# Designing a minibinder against an MmcB family DNA repair protein

The binder covers a patch of strands, with neighboring loops and helix residues, on an MmcB family DNA repair protein from Pseudomonadota. This surface mixes nonpolar side chains, glycines and acidic groups. The binder has 84 residues and meets it with its first helix and a loop near its C terminus.

Target sequence: MTAMPLSRPDITALLARGVTRMLSEHGLAPILEVPLANGRRADVMAITASGEIWIVETKSCEADYSCDAKWPEYVEFCDRFFFGVTEEFPRELIPEDAGLIVADGFGGAILRESPLRPLVGARRKAVTLLFARLAALRLTQL

Starting binder: SLEKADEDLFLLLNYGTFRFRKAKRDIRAAAGVIGEEEARRLVRMVDEAHRAFNEAVRPILEEVERLARLFGGHHGHHHHWRLR

Backbone model:
């Protein structure tokens, strides 16, 4: 019985699980795989009790980061943006102007807080409605 | 600055929780080698260390936050998600 290394899809799923567990523990309400108006899909989006919108994009290895160089396109849809990475991920590759979360399949921790870039006006309303409608539809479409 | 110290201590508590929990999982995974009773004993020791760590650090964080509000102005940056 030989221990098998986890595949990238398994690691990515565990990262998302750990990120959502950490966010929930801190009182945020997370949902997964959120289609955005610009055609991108956020891995994790969460809302705080005060209405702050967070996006976390999970990266399991350097290749994942290099293949998805469009992370600034997510920033316009959130108040705070984080990369969620494994402990083995080379953290120096993550831009200093993004937040940083380390996670595994059981939880996570914020290593660097995101700068606050407040959503304003109609965009805040649109993103909040997007979140609420998506969560409600997913809950009732089961 | 006091704002940076506040952030440093808050993040230290969060990362500590992540690491203590990981240590417990690693100990439990060793139960097949050291036995269930010994694994439970070590897990209890880690729990006690984590509690002691939190009890030592949290009052410092609270005092830094109090002093930051007293002597520092608002900079438009707040960590409202720290409700827990």
């Amino acid at each position: 019985m030989t221990a098998m290394p986890l595949s990238r899809p398994d690691i990515t799923a565990l990262l998302a699980r750990g990120v959502t567990r950490m966010l929930s523990e801190h009182g945020l309400a997370p949902i997964l795989e959120v289609p955005l108006a610009n055609g991108r899909r956020a891995d994790v989006m969460a809302i705080t009790a005060s209405g702050e919108i967070w996006i976390v994009e999970t990266k399991s290895c350097e290749a994942d980061y290099s293949c998805d160089a469009k992370w600034p396109e997510y920033v316009e849809f959130c108040d705070r943006f984080f990369f969620g990475v494994t402990e083995e991920f080379p953290r120096e590759l993550i831009p200093e102007d993004a937040g940083l979360i380390v996670a595994d399949g059981f939880g996570g921790a914020i290593l660097r807080e995101s700068p606050l870039r407040p959503l304003v006006g109609a965009r805040r309303k649109a993103v909040t409605l997007l979140f609420a409608r998506l969560a409600a539809l997913r809950l009732t479409q089961l | 600055s006091l704002e940076k110290a506040d952030e440093d201590l808050f993040l230290l508590l969060n990362y500590g929780t992540f690491r203590f929990r990981k240590a417990k999982r690693d100990i439990r995974a060793a139960a097949g080698v050291i036995g269930e009773e010994e694994a439970r004993r070590l897990v209890r020791m880690v729990d006690e260390a984590h509690r002691a760590f939190n009890e030592a650090v949290r009052p410092i964080l609270e005092e830094v936050e109090r002093l930051a509000r007293l002597f520092g102005g608002h900079h438009g940056h707040h960590h409202h998600w720290r409700l827990r």

All structures and outcomes here come from computer prediction, and real binding may differ. Each round changes the binder and compares the result with the running best, initially the starting design.

## Round 1: Phe18Leu

Phe18, in the binder's first helix, lies against the target's Glu87, Val102, Ala103, Asp104, Gly107, Gly108 and Ala109. What happens with leucine here?

Prediction: A large loss, with no reliable pose for the binder. Alanines and glycines offer a shallow surface that probably suits a broad, flat ring better than a smaller, branched side chain.

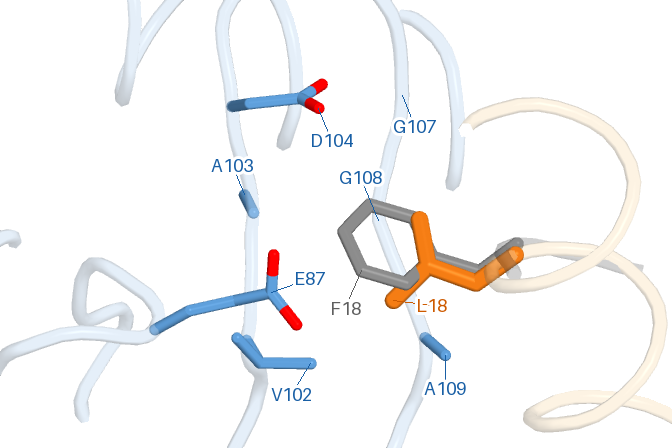
Phe18Leu, laid onto the earlier pose, near target Glu87, Val102 to Asp104 and Gly107 to Ala109, with old side chains gray, new ones orange and target residues blue. Each close-up shows one of several predicted models, with close polar atoms joined by dashes; the description keeps to bonds found in a majority of the models.

## Round 2: Arg21Glu/Lys22Ala

In the same helix, Arg21 forms a salt bridge with the target's Glu25, while Lys22 grazes its Glu87. How do glutamate and alanine fare?

Prediction: The pair is predicted to destabilize the complex greatly, leaving the binder's placement uncertain. Two positive charges vanish and a negative one appears beside an acidic surface, so repulsion is a plausible cause.

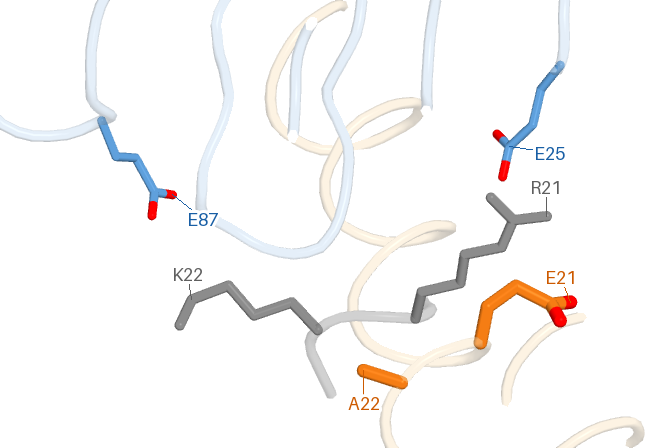
Arg21Glu/Lys22Ala with target Glu25 and Glu87.

## Round 3: Arg19Leu/Arg84Ala

Helix residue Arg19 pairs with the target's Glu87, and Arg84, at the binder's end, has no lasting contact. What follows from replacing both arginines?

Prediction: A loss. Leu19 only brushes Glu87, and Ala84 stays free. The binder's Lys22 takes up the salt bridge and its Phe10 gains packing, while Leu11 and Tyr15 give some up. The lost charge at 19 is the likelier cause, though it is not isolated.

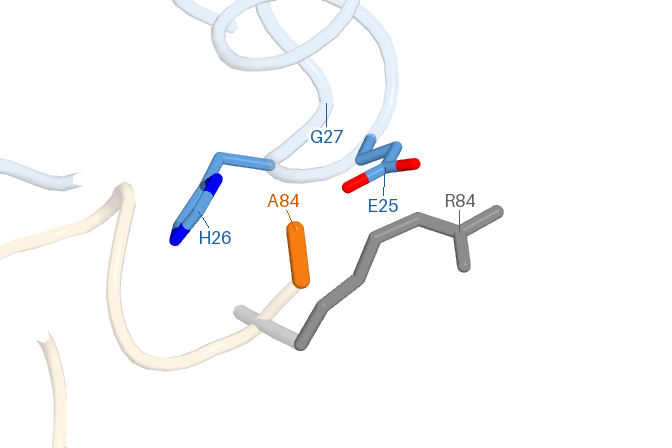
Arg84Ala with target Glu25, His26 and Gly27.

## Round 4: Leu11Phe/Trp81Tyr

Leu11, in the first helix, rests on the target's Ile110 and Glu113. Trp81, in the terminal loop, touches both of these as well as His26 and Trp54. What does a larger residue at 11 and a smaller one at 81 bring?

Prediction: A gain, and this becomes the running best. Phe11 lies on the target's Leu111, and Tyr81 on Trp54 and Glu113. The binder's Phe10 settles against Ile110, Leu111 and Glu113, and its Glu7 no longer sits near the like charge of Glu113. Added nonpolar packing and less repulsion may both help, but neither change can be credited alone.

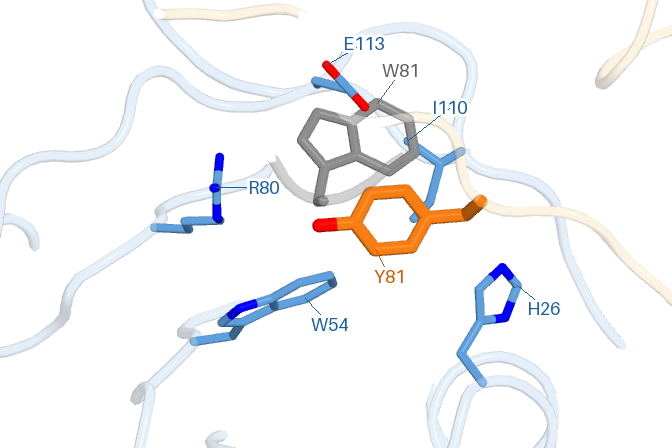
Trp81Tyr, with the old binder laid onto the new pose, near target His26, Trp54, Arg80, Ile110 and Glu113.

## Round 5: Asn14Glu/Arg21Ile

Helix residue Asn14 hydrogen-bonds to the backbone of the target's Ile110, and Arg21 pairs with its Glu25. How does the complex respond to glutamate and isoleucine?

Prediction: The predicted loss is large, and no dependable pose emerges. Glutamate cannot donate a hydrogen bond as asparagine can, and isoleucine cannot form a salt bridge. Either could be responsible.

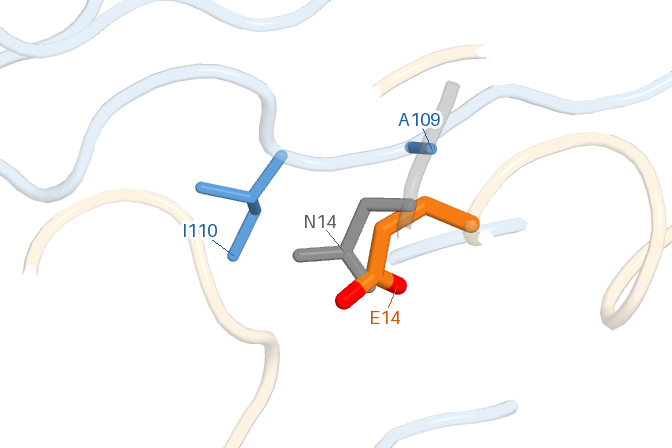
Asn14Glu with target Ala109 and Ile110.

## Round 6: Arg19Lys/Arg84Tyr

Arg19 lies against the target's Glu87 and forms a salt bridge with it, while Arg84 now skims the target's Glu25. What do lysine and tyrosine do?

Prediction: Together they are predicted to stabilize the complex, and both are carried forward. Lys19 keeps the salt bridge, Tyr84 finds no steady partner, and the binder's Tyr81 leaves Glu113. These contacts do not explain the gain.

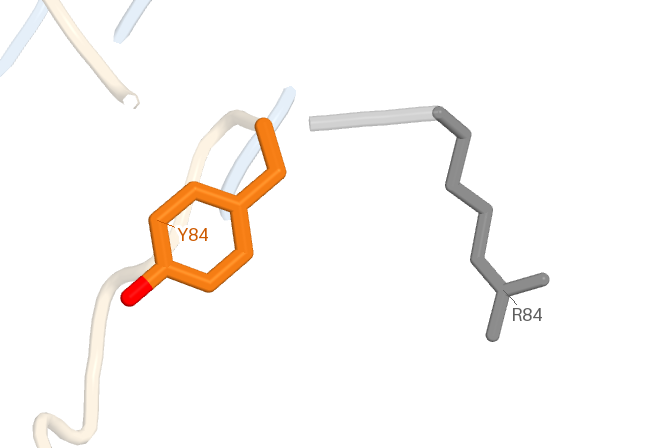
Arg84Tyr, with the old binder laid onto the new pose and no target residue near enough to draw.

## Round 7: Phe18Met/Arg82His

Phe18 covers the target's Glu87, Val102 to Asp104 and Gly108, while loop residue Arg82 lightly touches its His26. How do methionine and histidine compare?

Prediction: A large loss, without a trustworthy pose. His82 may contribute, but the resemblance to round 1 suggests that position 18 needs a ring, beyond simply being nonpolar.

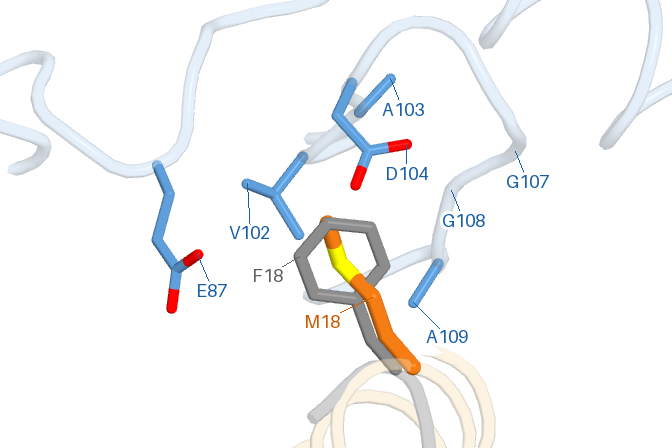
Phe18Met with target Glu87, Val102 to Asp104 and Gly107 to Ala109.

## Round 8: Tyr15His/Arg82Glu

Helix residue Tyr15 hydrogen-bonds to the target's Glu87 and presses on it, Val102 and Leu111. Arg82 grazes the target's His26. What comes of a smaller ring and a reversed charge?

Prediction: These changes are predicted to destabilize the complex. His15 retains only Leu111, and Glu82 has no steady contact. The binder's Phe18 also leaves Glu87, and its His80 loses a backbone hydrogen bond to Glu113. Histidine may be too short to span the site, though the added negative charge could also matter.

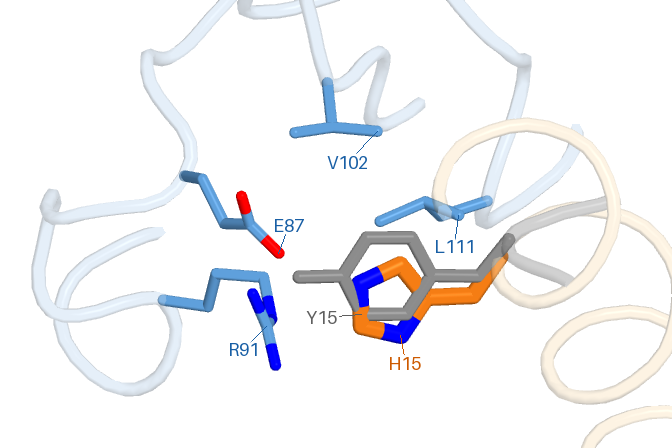
Tyr15His with target Glu87, Arg91, Val102 and Leu111.

## Round 9: Lys19Ala

Lys19 forms a salt bridge with the target's Glu87. What if it is trimmed to alanine?

Prediction: This single change gives a predicted loss. Ala19 makes no lasting contact, and the binder's Phe18 slips off Glu87. As in round 3, Lys22 picks up the salt bridge, apparently without making up for the one at 19.

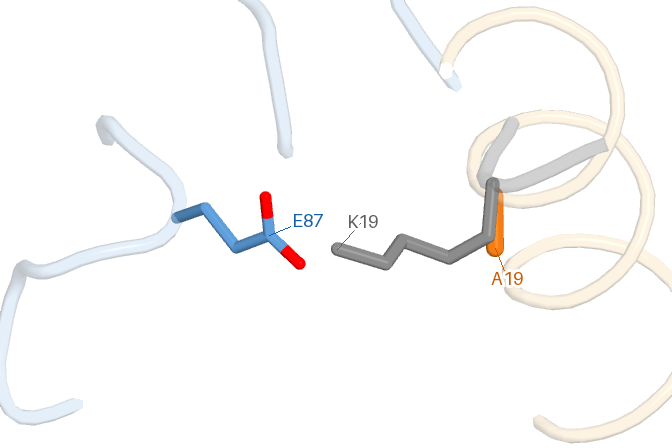
Lys19Ala with target Glu87.

## Round 10: Phe11Asn/Asn14Gly

Phe11 rests on the target's Leu111, and Asn14 bonds to the backbone of its Ile110. What is the effect of asparagine and glycine?

Prediction: A loss. Asn11 touches Ile110, and Gly14 hardly reaches the target's Ala109. The binder's Phe10 loses its packing, and its Glu7 returns close to the target's Glu113. This undoes much of the arrangement from round 4, and glycine may also loosen the helix.

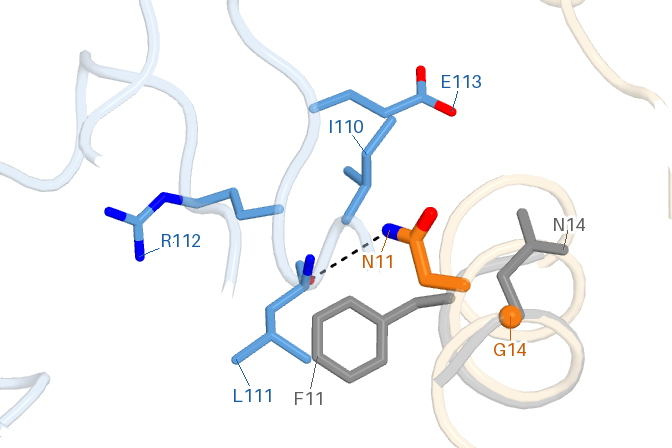
Phe11Asn/Asn14Gly, with the old binder laid onto the new pose, near target Ile110 to Glu113.

## Round 11: Phe10Arg/Tyr81His

Helix residue Phe10 lies along the target's Ile110, Leu111, Arg112 and Glu113, while Tyr81 sits on its Trp54 and Ile110. How do more polar residues fare at these sites?

Prediction: They are predicted to destabilize the complex greatly. Arg10 only skims Glu113, His81 has no steady partner, and the binder's Phe18 leaves Glu87. Losing nonpolar packing from both helix and loop is the likely cost.

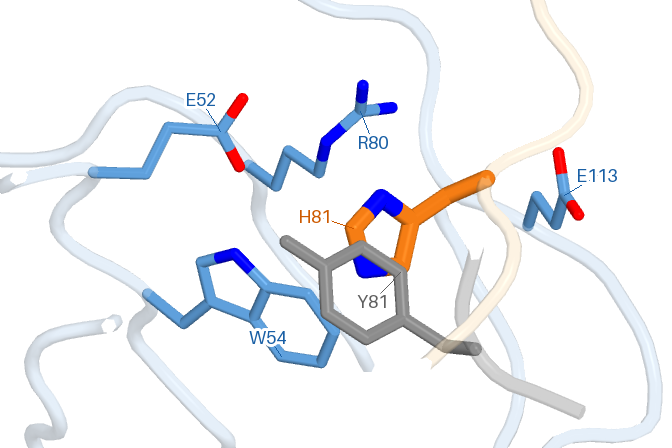
Tyr81His, with the old binder laid onto the new pose, near target Glu52, Trp54, Arg80 and Glu113.

## Round 12: Ala68Leu/Tyr81Trp

Ala68, in the binder's second helix, has no regular target contact, and Tyr81 touches the target's Trp54 and Ile110. What happens when both grow?

Prediction: Essentially no change, so the running best stays. Neither new residue holds a steady contact, and the binder's Asn14 loses its hydrogen bond. The contacts do not explain the level outcome, which cautions against treating every interaction as essential.

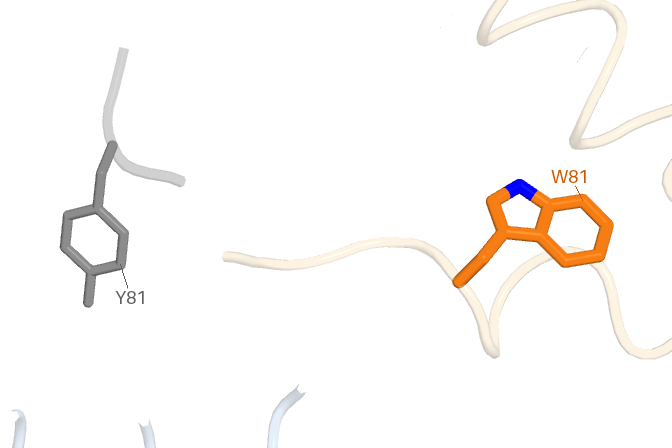
Tyr81Trp, with the old binder laid onto the new pose and no target residue near enough to draw.

## Round 13: Lys19Arg/Tyr81Phe

Lys19 pairs with the target's Glu87, and Tyr81 lies on its Trp54 and Ile110. What do two chemically conservative changes bring?

Prediction: A large loss. Phe81 reaches the target's His26, Trp54, Ile110 and Glu113, but Arg19 leaves Glu87 and merely brushes the target's Phe106, hinting at a shifted helix. Arginine formed the salt bridge in earlier designs, so the trouble may lie in this combination or in the missing tyrosine hydroxyl.

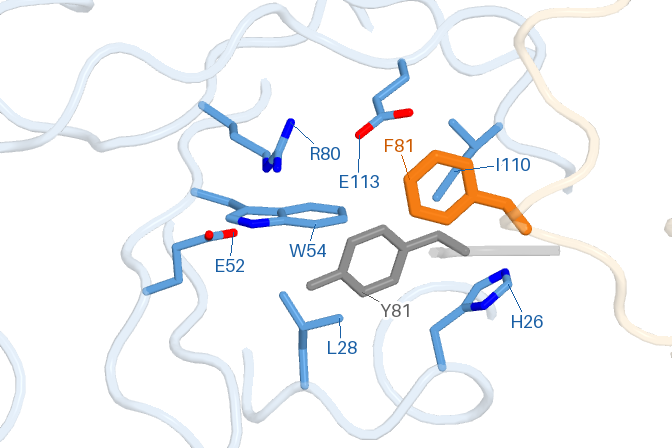
Tyr81Phe with target His26, Leu28, Glu52, Trp54, Arg80, Ile110 and Glu113.

## Round 14: Phe10Met/Phe11Asn

Phe10 covers the target's Ile110 to Glu113, and Phe11 its Leu111. How does the helix do with methionine and asparagine?

Prediction: The result is a predicted loss. Met10 has no lasting contact. Asn11 touches Leu111 and bonds to its backbone, and the binder's Glu7 bonds to the backbone of Glu113, but its Asn14 and His80 lose their hydrogen bonds. The new polar contacts seem a poor trade for these bonds and the rings.

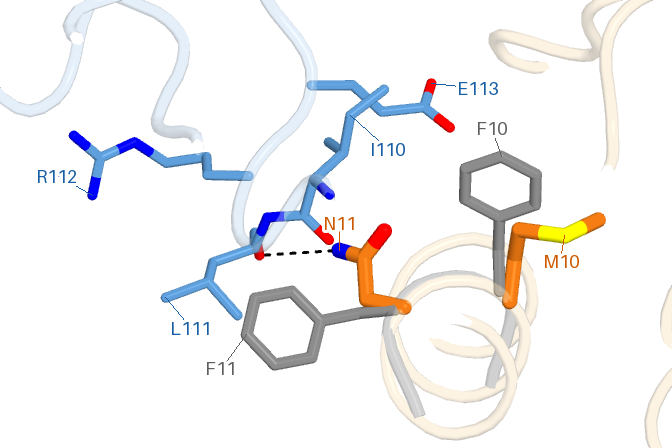
Phe10Met/Phe11Asn, with the old binder laid onto the new pose, near target Ile110 to Glu113.

## Round 15: Arg82Leu

Arg82, in the terminal loop, makes only glancing contact with the target's His26. Does leucine make a difference?

Prediction: Leucine is predicted to stabilize the complex and joins the running best. It touches His26 just as lightly, so the contacts offer no explanation. An effect on the loop's shape is possible.

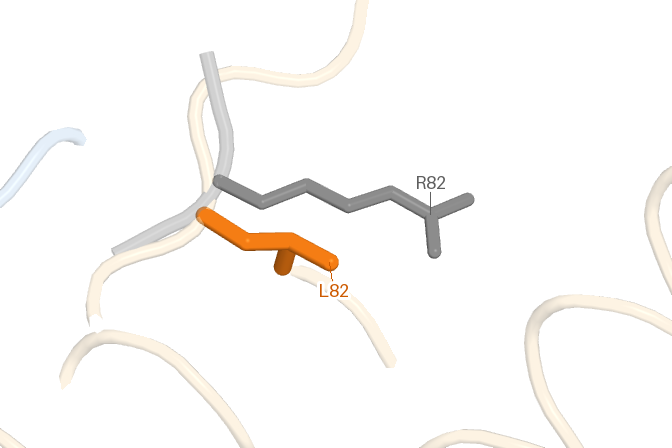
Arg82Leu, with no target residue near enough to draw.

## Round 16: Phe10Arg/Leu82Arg

Phe10 rests on the target's Ile110, Leu111 and Glu113, and Leu82 grazes its His26. What does arginine do at both positions?

Prediction: A large loss. Arg82 makes a backbone hydrogen bond with His26, while Arg10 scarcely touches Glu113. Reversing the previous gain probably costs something, and the echo of round 11 suggests that arginine cannot replace the ring at 10.

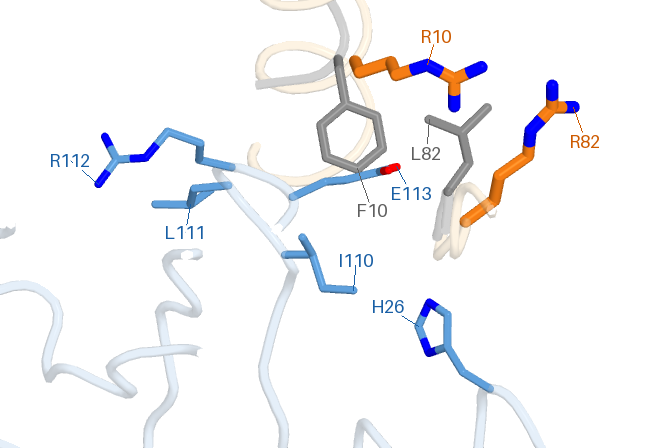
Phe10Arg/Leu82Arg with target His26 and Ile110 to Glu113.

## Round 17: Arg25His

Helix residue Arg25 forms a salt bridge with the target's Asp104 and leans on its Phe106. How does histidine serve here?

Prediction: This change alone is predicted to destabilize the complex greatly. His25 keeps Phe106 but loses the salt bridge, even as the binder's Lys22 pairs with Asp104 and Glu87. Shorter and mostly neutral, histidine probably lacks the necessary reach and charge.

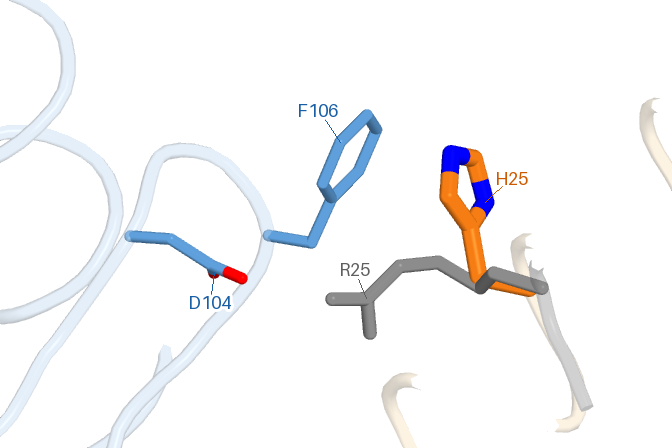
Arg25His with target Asp104 and Phe106.

## The final design

The best design comes from round 15 and carries Leu11Phe/Arg19Lys/Trp81Tyr/Arg82Leu/Arg84Tyr. It shows a large predicted gain over the start, with a confidently modelled interface.

Final binder: SLEKADEDLFFLLNYGTFKFRKAKRDIRAAAGVIGEEEARRLVRMVDEAHRAFNEAVRPILEEVERLARLFGGHHGHHHHYLLY

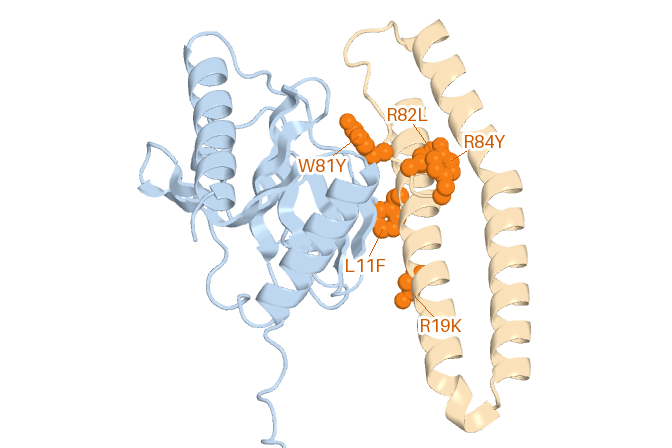
The final complex, with the target pale blue, the binder pale orange and side chains that differ from the start as orange spheres.

## What this target wants

The predictions favor a helix that lays aromatic rings across the target's strands. The binder's Phe18 covers the shallow patch around Val102 to Gly108, Phe10 and Phe11 cover the region of Ile110 and Leu111, and Tyr15 spans Leu111, Val102 and Glu87. Asn14 adds a hydrogen bond to the backbone of Ile110.

They also favor long, positive side chains facing the target's acids: Lys19 for Glu87, Arg21 for Glu25 and Arg25 for Asp104. In the binder's loop, they favor Tyr81 against the target's Trp54 and Ile110, though tryptophan appears tolerable, and leucine at 82.

The predictions argue against replacing the helix's rings with aliphatic or polar residues, removing its salt bridges, or adding negative charge near the target's acids. Positions 18, 19, 25 and 82 have support from single changes, while the other preferences rest on pairs and are less certain.